# Reading a Glutamate-Rich Helix: A Nanobody on a DUF4268 Domain

## The glutamate at the center

Start with one glutamate. It sits on a helix near the end of the target chain, and several loops of the binder reach toward it. The target is a DUF4268 domain-containing protein from Adlercreutzia, and the binder is a nanobody. Everything here, structures and outcomes alike, is computed; nothing has been measured at the bench.

Target sequence: MVKMSGELTETERVKLSYWTKYHEIAQENSEFMALFKPRKPSKDHWSTLGCGSSEYHMALLIDTQHKRIGIEFYVPDNKEIGHRAISLRDKFEAVLQLKAAPFDAKKASGLRFYKDGYDIKGKPEKWSSFIATQLRWAIAMKELIDELGL

Starting nanobody sequence: QVQLVESGGGPVEAGGSLRLSCAASGRTSGLGGMAWFRQAPGKEREFLSVLLRHTGPTSIADSVKGRFTMSRDPAKITVYLQMNGLKPEDTAVYYCAAIRLSSLPGPRDIRGYGDWGQGTQVTVSS

Backbone model:
């Protein structure tokens, strides 16, 4: 498919629509809104969630190719915090009931989590359910971060 | 701290049913789950069941699986223990307990539970 300058691809349009729906649903969730300020919808595979620190943030993740949704704890440039989070991965796994994928890159480090069975492109009628799952993960991860004092 | 208030205990005939309730209040931020334990006369406190706050499913002890069911009120921080087919060996003080998010994994381990209710007596007669 030839991409025209300034036009969104089909996949980018789907992602923008998903984050637009997320933005609408999140604003009606009082528990979520007590903790987060949802970001403006975009065409990206992530939506950042600030969590009260300049050293790290969380993000909701979507992966249309592999039909999964996710969440991450992301530390852009502080190995002390990132390695501490990785050493505590069992607590994150227990709280989320998901397997952690730790990452330890040149500068960034943290924990990434995905769950299969979330076909965003093929199942738009299920987006409210997918989003509800991601909101629950965000609330749980934020409460754990606060409990741990990260 | 989290305050826990149990209710629903009492005498019951063998084969009967009871429903225990536990309401949580106070500082519920950081609450990881709520659990039921019991302590029969002369025995150690025994894990029965736990519901994790943000996720399911629950964990339930083999000794009561199929007879006891734990559930929650989605609108409140309240959990229930539905006890069916009660036997005299189920006679015990039943306790509600709360575990912090930071004490997971290990929701069956009594040492992770920092807040406890007063207990409610269940007495099953022959």
């Amino acid at each position: 498919m030839v991409k025209m300058s300034g036009e969104l691809t089909e996949t980018e349009r789907v992602k923008l629509s998903y984050w637009t729906k997320y933005h609408e649903i999140a604003q009606e969730n009082s528990e979520f809104m007590a903790l987060f300020k949802p970001r403006k919808p975009s065409k990206d595979h992530w939506s950042t969630l600030g969590c009260g620190s300049s050293e790290y943030h969380m993000a909701l993740l979507i992966d249309t190719q592999h039909k999964r949704i996710g969440i991450e704890f992301y530390v852009p440039d502080n190995k002390e915090i990132g390695h501490r989070a990785i050493s505590l991965r069992d607590k994150f796994e227990a709280v989320l009931q998901l397997k952690a994928a730790p990452f330890d890159a040149k500068k960034a480090s943290g924990l990434r989590f995905y769950k299969d069975g979330y076909d965003i492109k093929g199942k738009p009628e299920k987006w409210s359910s997918f989003i509800a799952t991601q909101l629950r993960w965000a609330i749980a991860m934020k409460e754990l971060i606060d409990e741990l004092g990260l | 701290q989290v305050q826990l208030v149990e209710s629903g205990g009492g005498p019951v005939e063998a084969g009967g049913s009871l429903r225990l309730s536990c309401a949580a209040s106070g500082r519920t931020s950081g609450l990881g789950g709520m659990a039921w334990f019991r302590q029969a006369p002369g025995k150690e406190r025994e894990f029965l069941s736990v519901l994790l706050r943000h996720t399911g499913p629950t964990s339930i002890a083999d000794s009561v699986k199929g007879r006891f069911t734990m559930s929650r009120d989605p609108a409140k921080i309240t959990v229930y223990l539905q006890m069916n087919g009660l036997k005299p060996e189920d006679t015990a003080v039943y306790y509600c307990a709360a575990i912090r998010l930071s004490s997971l994994p290990g929701p069956r381990d009594i040492r992770g539970y920092g807040d406890w209710g007063q207990g409610t007596q269940v007495t099953v007669s022959s």

That glutamate is E143 of the target. Along the same helix lie R136, I139, A140, L144, D146 and E147, with E31 close by. A second patch holds D90, K91, A94, V95 and Q97. Residue numbers simply count along each chain.

In the starting model, the binder's R53 and H54 (CDR2) reach E143, and R100 (CDR3) forms a salt bridge with E147. L101, L104 and P105 (CDR3) cover the greasier ground around V95 and A94. Each variant below is built on the current lead and compared with it.

## Loop tips over the acidic helix

Consider G to I at position 30, L to F at position 52 and R to K at position 100, which together are predicted to worsen binding severely. In the lead, G30 (CDR1) lightly touches the target's E143 and E147, L52 (CDR2) grazes A94 and Q97, and R100 holds E147. The model offers no trustworthy pose for the variant, so the new contacts can't be read. Lysine keeps the positive charge, so lost charge is not the explanation. The starting design remains the lead.

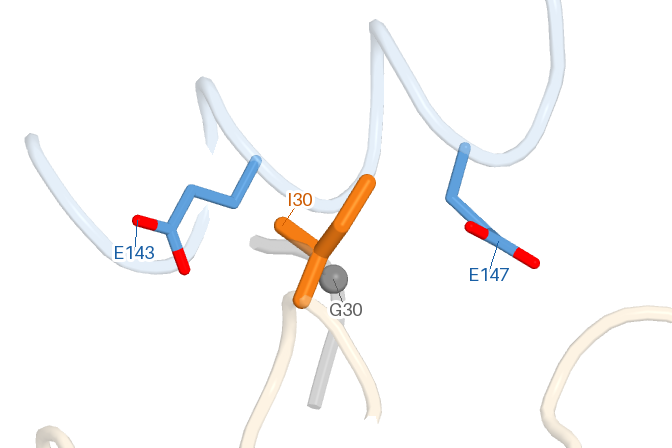
Close-up of G30I with the target's E143 and E147; the old side chain is gray, the new one orange and the target's residues blue. In every panel, a dashed line is a polar contact in that particular model; a bond that most other predictions lack is treated as absent in the text.

Next, G to K at position 30 with S to T at position 102. There is reason to expect that this pair makes binding to the target much weaker, according to the model. S102 (CDR3) starts with a backbone hydrogen bond to K91 and a side-chain hydrogen bond to E147. Threonine keeps the hydroxyl, and lysine brings positive charge toward acidic residues, so simple chemistry does not explain the drop. The pose is again unreliable, and the lead stands.

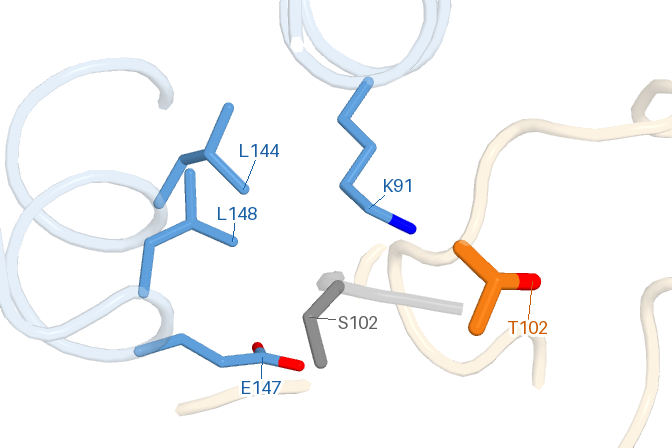
Close-up of S102T with the target's K91, L144, E147 and L148.

Mutant: T to M at position 55, R to I at position 100; predicted classification: strongly affinity-reducing. T55 (CDR2) rests against the target's Q97, while R100 pairs with E147. Isoleucine carries no charge, so it cannot form that salt bridge, which probably hurts. Methionine's share is unknown, since no dependable pose emerges. The lead is unchanged.

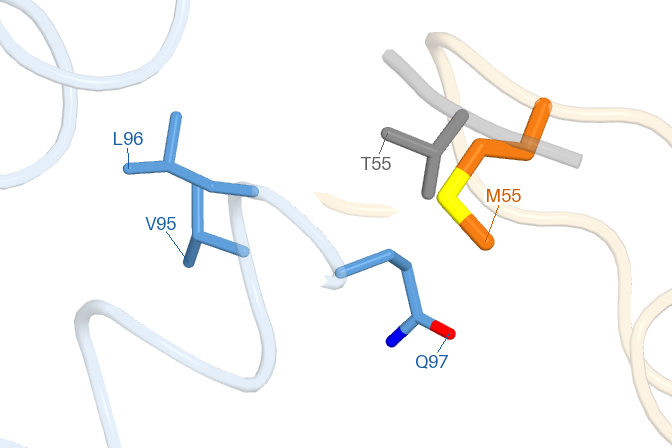
Close-up of T55M, laid onto the earlier design's pose, with the target's V95, L96 and Q97.

Consider R to H at position 100, S to Y at position 102 and P to K at position 105, a trio predicted to worsen binding by a wide margin. Three CDR3 positions change at once: the partner of E147, the residue bonded to K91 and E147, and the proline lying on D90 and A94. Histidine is mostly uncharged at neutral pH, so a weakened pairing with E147 is a plausible part of the loss. With no settled pose, the blame cannot be divided. The lead stays put.

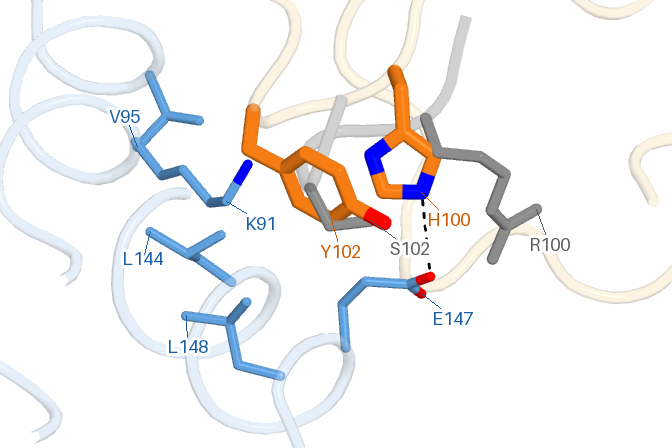
Close-up of S102Y and R100H with the target's K91, V95, L144, E147 and L148.

Now T to R at position 55 and L to I at position 101. There is reason to expect that this pair makes binding to the target far weaker, again by prediction. T55 sits on Q97, a neutral residue that offers arginine no opposite charge. L101 (CDR3) nestles against V95, E143 and L144, and isoleucine is just as greasy but differently branched. Either change could matter; the model places neither with confidence. We keep the same lead.

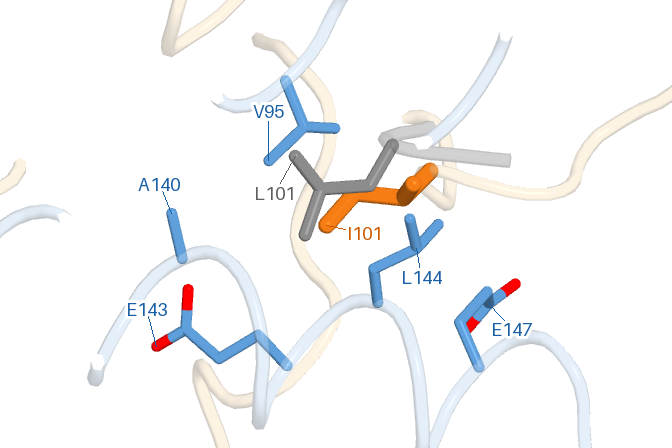
Close-up of L101I with the target's V95, A140, E143, L144 and E147.

## CDR2 over the R136–A140 stretch

Mutant: H to F at position 54, S to R at position 103; predicted classification: affinity-enhancing, a plain gain. H54 hydrogen-bonds to the target's R136 and E143 and lies on R136 and A140. F54 gives up those hydrogen bonds but covers R136, I139 and A140. An aromatic, greasy ring likely suits I139 and A140. G30 also gains a backbone hydrogen bond to E143, while S102 loses its packing on E147. Position 103 (CDR3) has no steady target contact before or after, so arginine's role is unclear. Both substitutions carry forward in the new current lead.

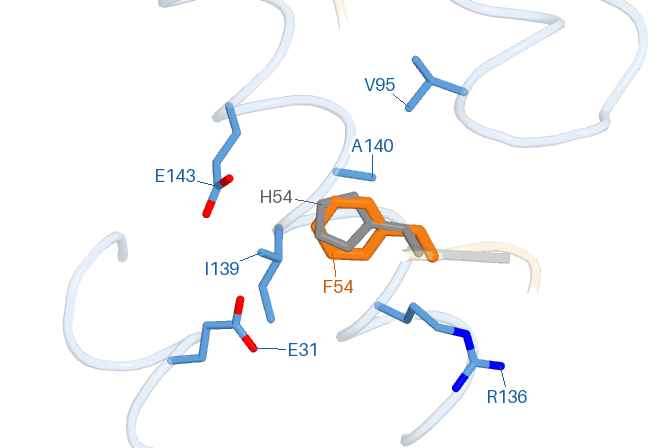
Close-up of H54F with the target's E31, V95, R136, I139, A140 and E143.

Consider G to R at position 30, L to Y at position 31 and L to A at position 104, which are predicted to worsen binding heavily. G30 now has its backbone bond to E143, L31 (CDR1) only brushes that residue, and L104 (CDR3) leans on V95. Alanine is much smaller than leucine, so it probably covers V95 less well. No reliable pose is available to show what the other two do. The lead holds.

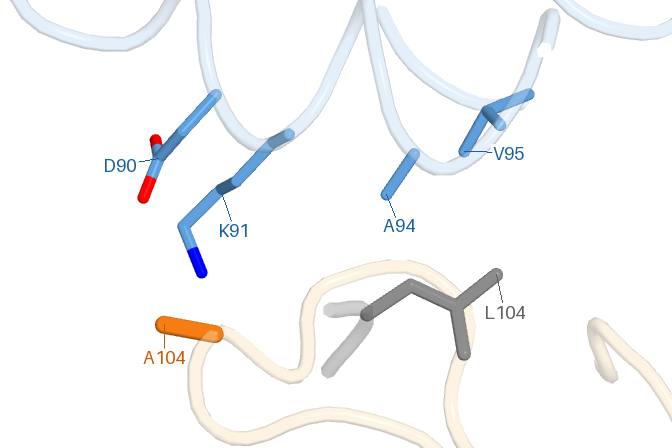
Close-up of L104A, laid onto the earlier design's pose, with the target's D90, K91, A94 and V95.

## Between Q97 and the end of the helix

Take P to V at position 57 and S to T at position 102. There is reason to expect that the pair makes binding to the target stronger, a plain predicted improvement. V57 (CDR2) goes from no steady contact to a light touch on Q97. T102 keeps the backbone bond to K91 and adds packing on E147 and L148, where its extra methyl may help. The same S102T change appeared earlier in a losing variant, so its company and background matter. Both substitutions join the lead.

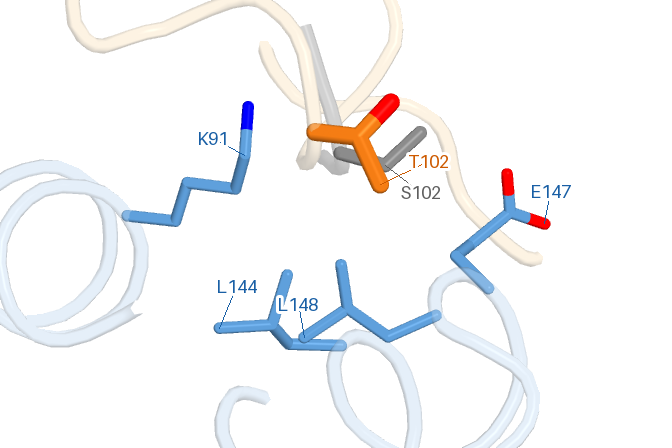
Close-up of S102T with the target's K91, L144, E147 and L148.

Mutant: L to S at position 52, L to F at position 104; predicted classification: strongly affinity-reducing. This time the pose is readable. L52 lies on Q97, and S52 loses that contact, plausibly because serine is smaller and more polar. L104 packs on A94 and V95, whereas F104 only skims A94. The binder's P105 also loses its packing on K91. The lead is retained.

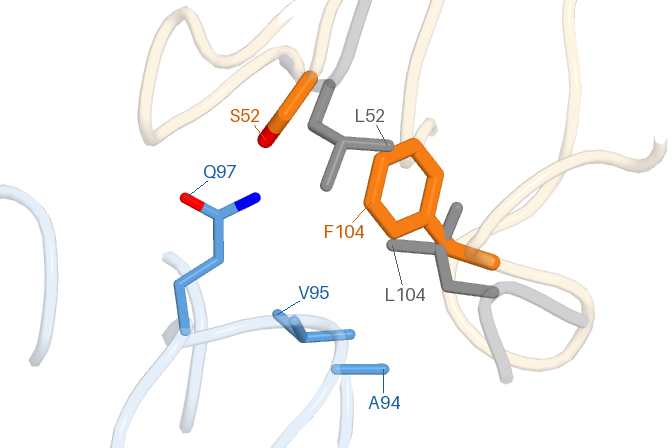
Close-up of L104F and L52S with the target's A94, V95 and Q97.

Consider T to N at position 28 and P to I at position 105, which are predicted to worsen binding greatly. T28 (CDR1) barely reaches E143, while P105 (CDR3) lies on D90, K91 and A94. In the variant, the nanobody settles in a different pose and neither residue keeps a steady contact. The contacts do not reveal which substitution accompanies the shift, or why. The lead does not move.

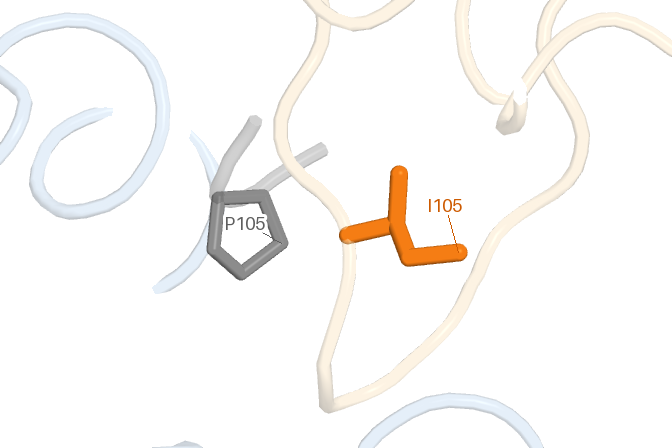
Close-up of P105I, with the old binder laid onto the new pose; no target residue is close enough to be drawn.

## The greasy pocket around V95 and L144

Next, G to S at position 30 and L to T at position 101. There is reason to expect that these make binding to the target much weaker, on the model's account. G30 contributes its backbone bond to E143, and L101 fills the space beside V95, E143 and L144. Threonine is smaller and more polar, so it probably suits V95 and L144 less. The pose is too uncertain to test that idea, and the lead survives.

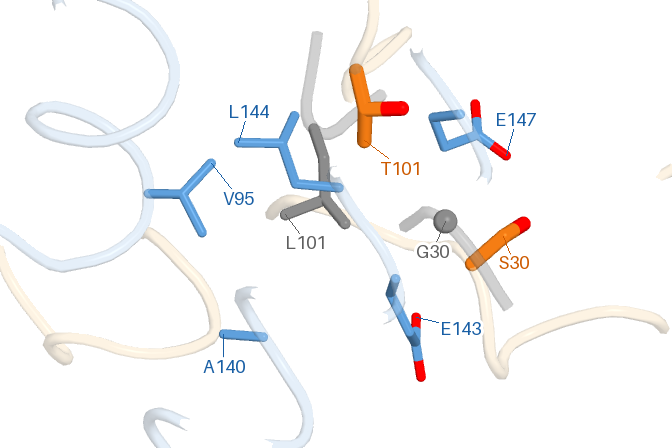
Close-up of L101T and G30S, laid onto the earlier design's pose, with the target's V95, A140, E143, L144 and E147.

Mutant: L to M at position 52, F to L at position 54, V to Y at position 57; predicted classification: strongly affinity-reducing. All three sit in CDR2: L52 on Q97, F54 on I139 and A140, V57 lightly against Q97. Leucine at 54 stays greasy but lacks the aromatic ring, a possible cost. Without a firm pose, the three effects cannot be separated. The lead carries on.

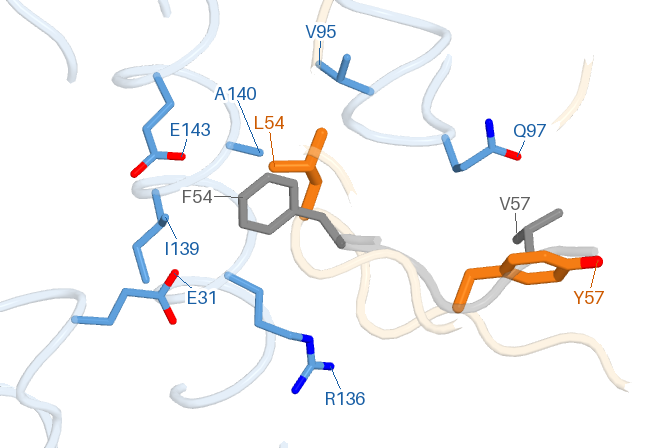
Close-up of F54L and V57Y with the target's E31, V95, Q97, R136, I139, A140 and E143.

Consider R to H at position 53, T to Y at position 55 and T to K at position 102, which are predicted to worsen binding substantially. R53 (CDR2) forms salt bridges with E31 and E143, T55 rests on Q97, and T102 bonds to K91 through its backbone while packing on E147 and L148. Histidine's weaker positive charge probably serves the two glutamates poorly. The model cannot settle on a pose, so the other changes may share the blame. The lead remains.

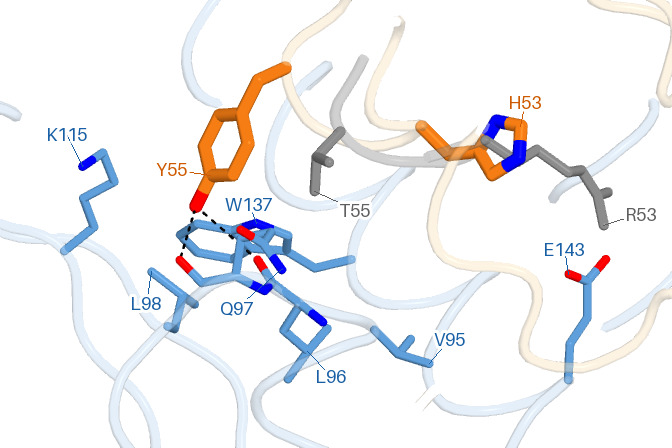
Close-up of T55Y and R53H with the target's V95, L96, Q97, L98, K115, W137 and E143.

## The CDR1 corner

Now S to Y at position 29, T to S at position 102 and G to K at position 112. There is reason to expect that the set makes binding to the target stronger, a plain gain in the predictions. S29 (CDR1) only grazes E143 and E147; Y29 packs on L35, E143 and D146 and hydrogen-bonds to D146. Tyrosine offers both a broad ring and a hydroxyl, which likely suits this mixed corner. S102 keeps the K91 bond and E147 packing but loses L148. L104 trades packing on V95 for a backbone bond to K91. K112 (CDR3) has no steady target contact, so its effect is unexplained. All three substitutions enter the lead.

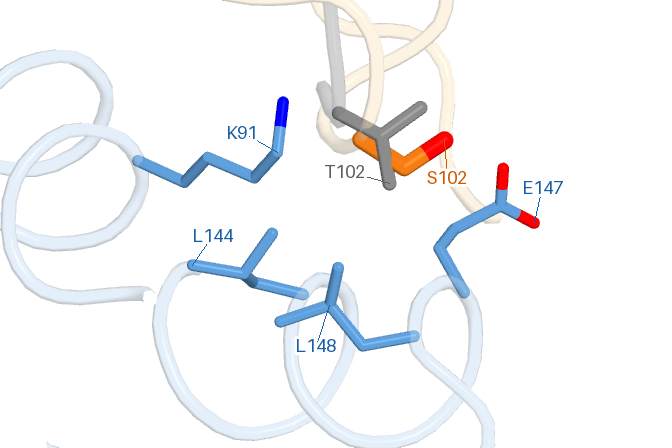
Close-up of T102S with the target's K91, L144, E147 and L148.

Mutant: Y to H at position 29, G to A at position 30, L to I at position 101; predicted classification: strongly affinity-reducing. H29 loses the D146 bond and merely grazes E143 and E147. A30 packs on E147 but no longer makes the backbone bond to E143. I101 keeps its old neighbors and adds E147, yet R53 loses its salt bridge with E143. Weaker hold on the acidic residues is a reasonable inference, though no single substitution can be blamed. The lead is unchanged.

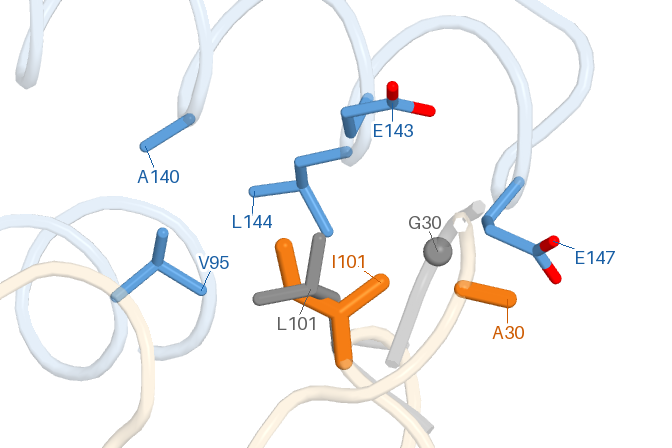
Close-up of L101I and G30A with the target's V95, A140, E143, L144 and E147.

## The assembled interface

The overall best is therefore the lead carrying Y29, F54, V57, R103 and K112, with serine back at position 102. It is predicted to bind far better than the starting design.

Final nanobody sequence: QVQLVESGGGPVEAGGSLRLSCAASGRTYGLGGMAWFRQAPGKEREFLSVLLRFTGVTSIADSVKGRFTMSRDPAKITVYLQMNGLKPEDTAVYYCAAIRLSRLPGPRDIRKYGDWGQGTQVTVSS

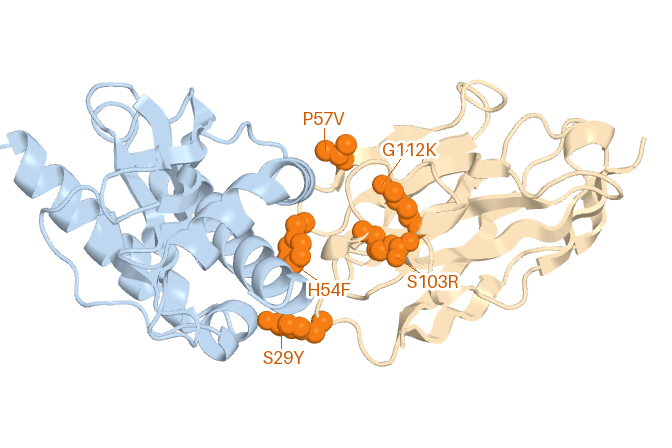
The whole final complex, target pale blue and binder pale orange, with the side chains that differ from the start as orange spheres.

What does this target want? The predictions favor arginine at binder positions 53 and 100, facing E31, E143 and E147. Replacements there appear only in losing variants, always with other changes. Positive charge is no cure-all: lysine or arginine at 30, arginine at 55, and lysine at 102 or 105 also appear in losing company.

They favor aromatic side chains at two places: phenylalanine at 54, over I139 and A140, and tyrosine at 29, beside L35 and D146. Leucine suits 101 and 104, near V95, and also 52; the alternatives tried all sit in losing variants. Proline at 105 and glycine at 30 are likewise best left alone, as is threonine at 55 against Q97.

Position 102 seems to want a small hydroxyl side chain, serine or threonine, with no clear choice between them. Valine at 57, arginine at 103 and lysine at 112 came along with gains, but their own value remains unproven. Because every variant combines substitutions, these are leanings for the next design, not settled rules.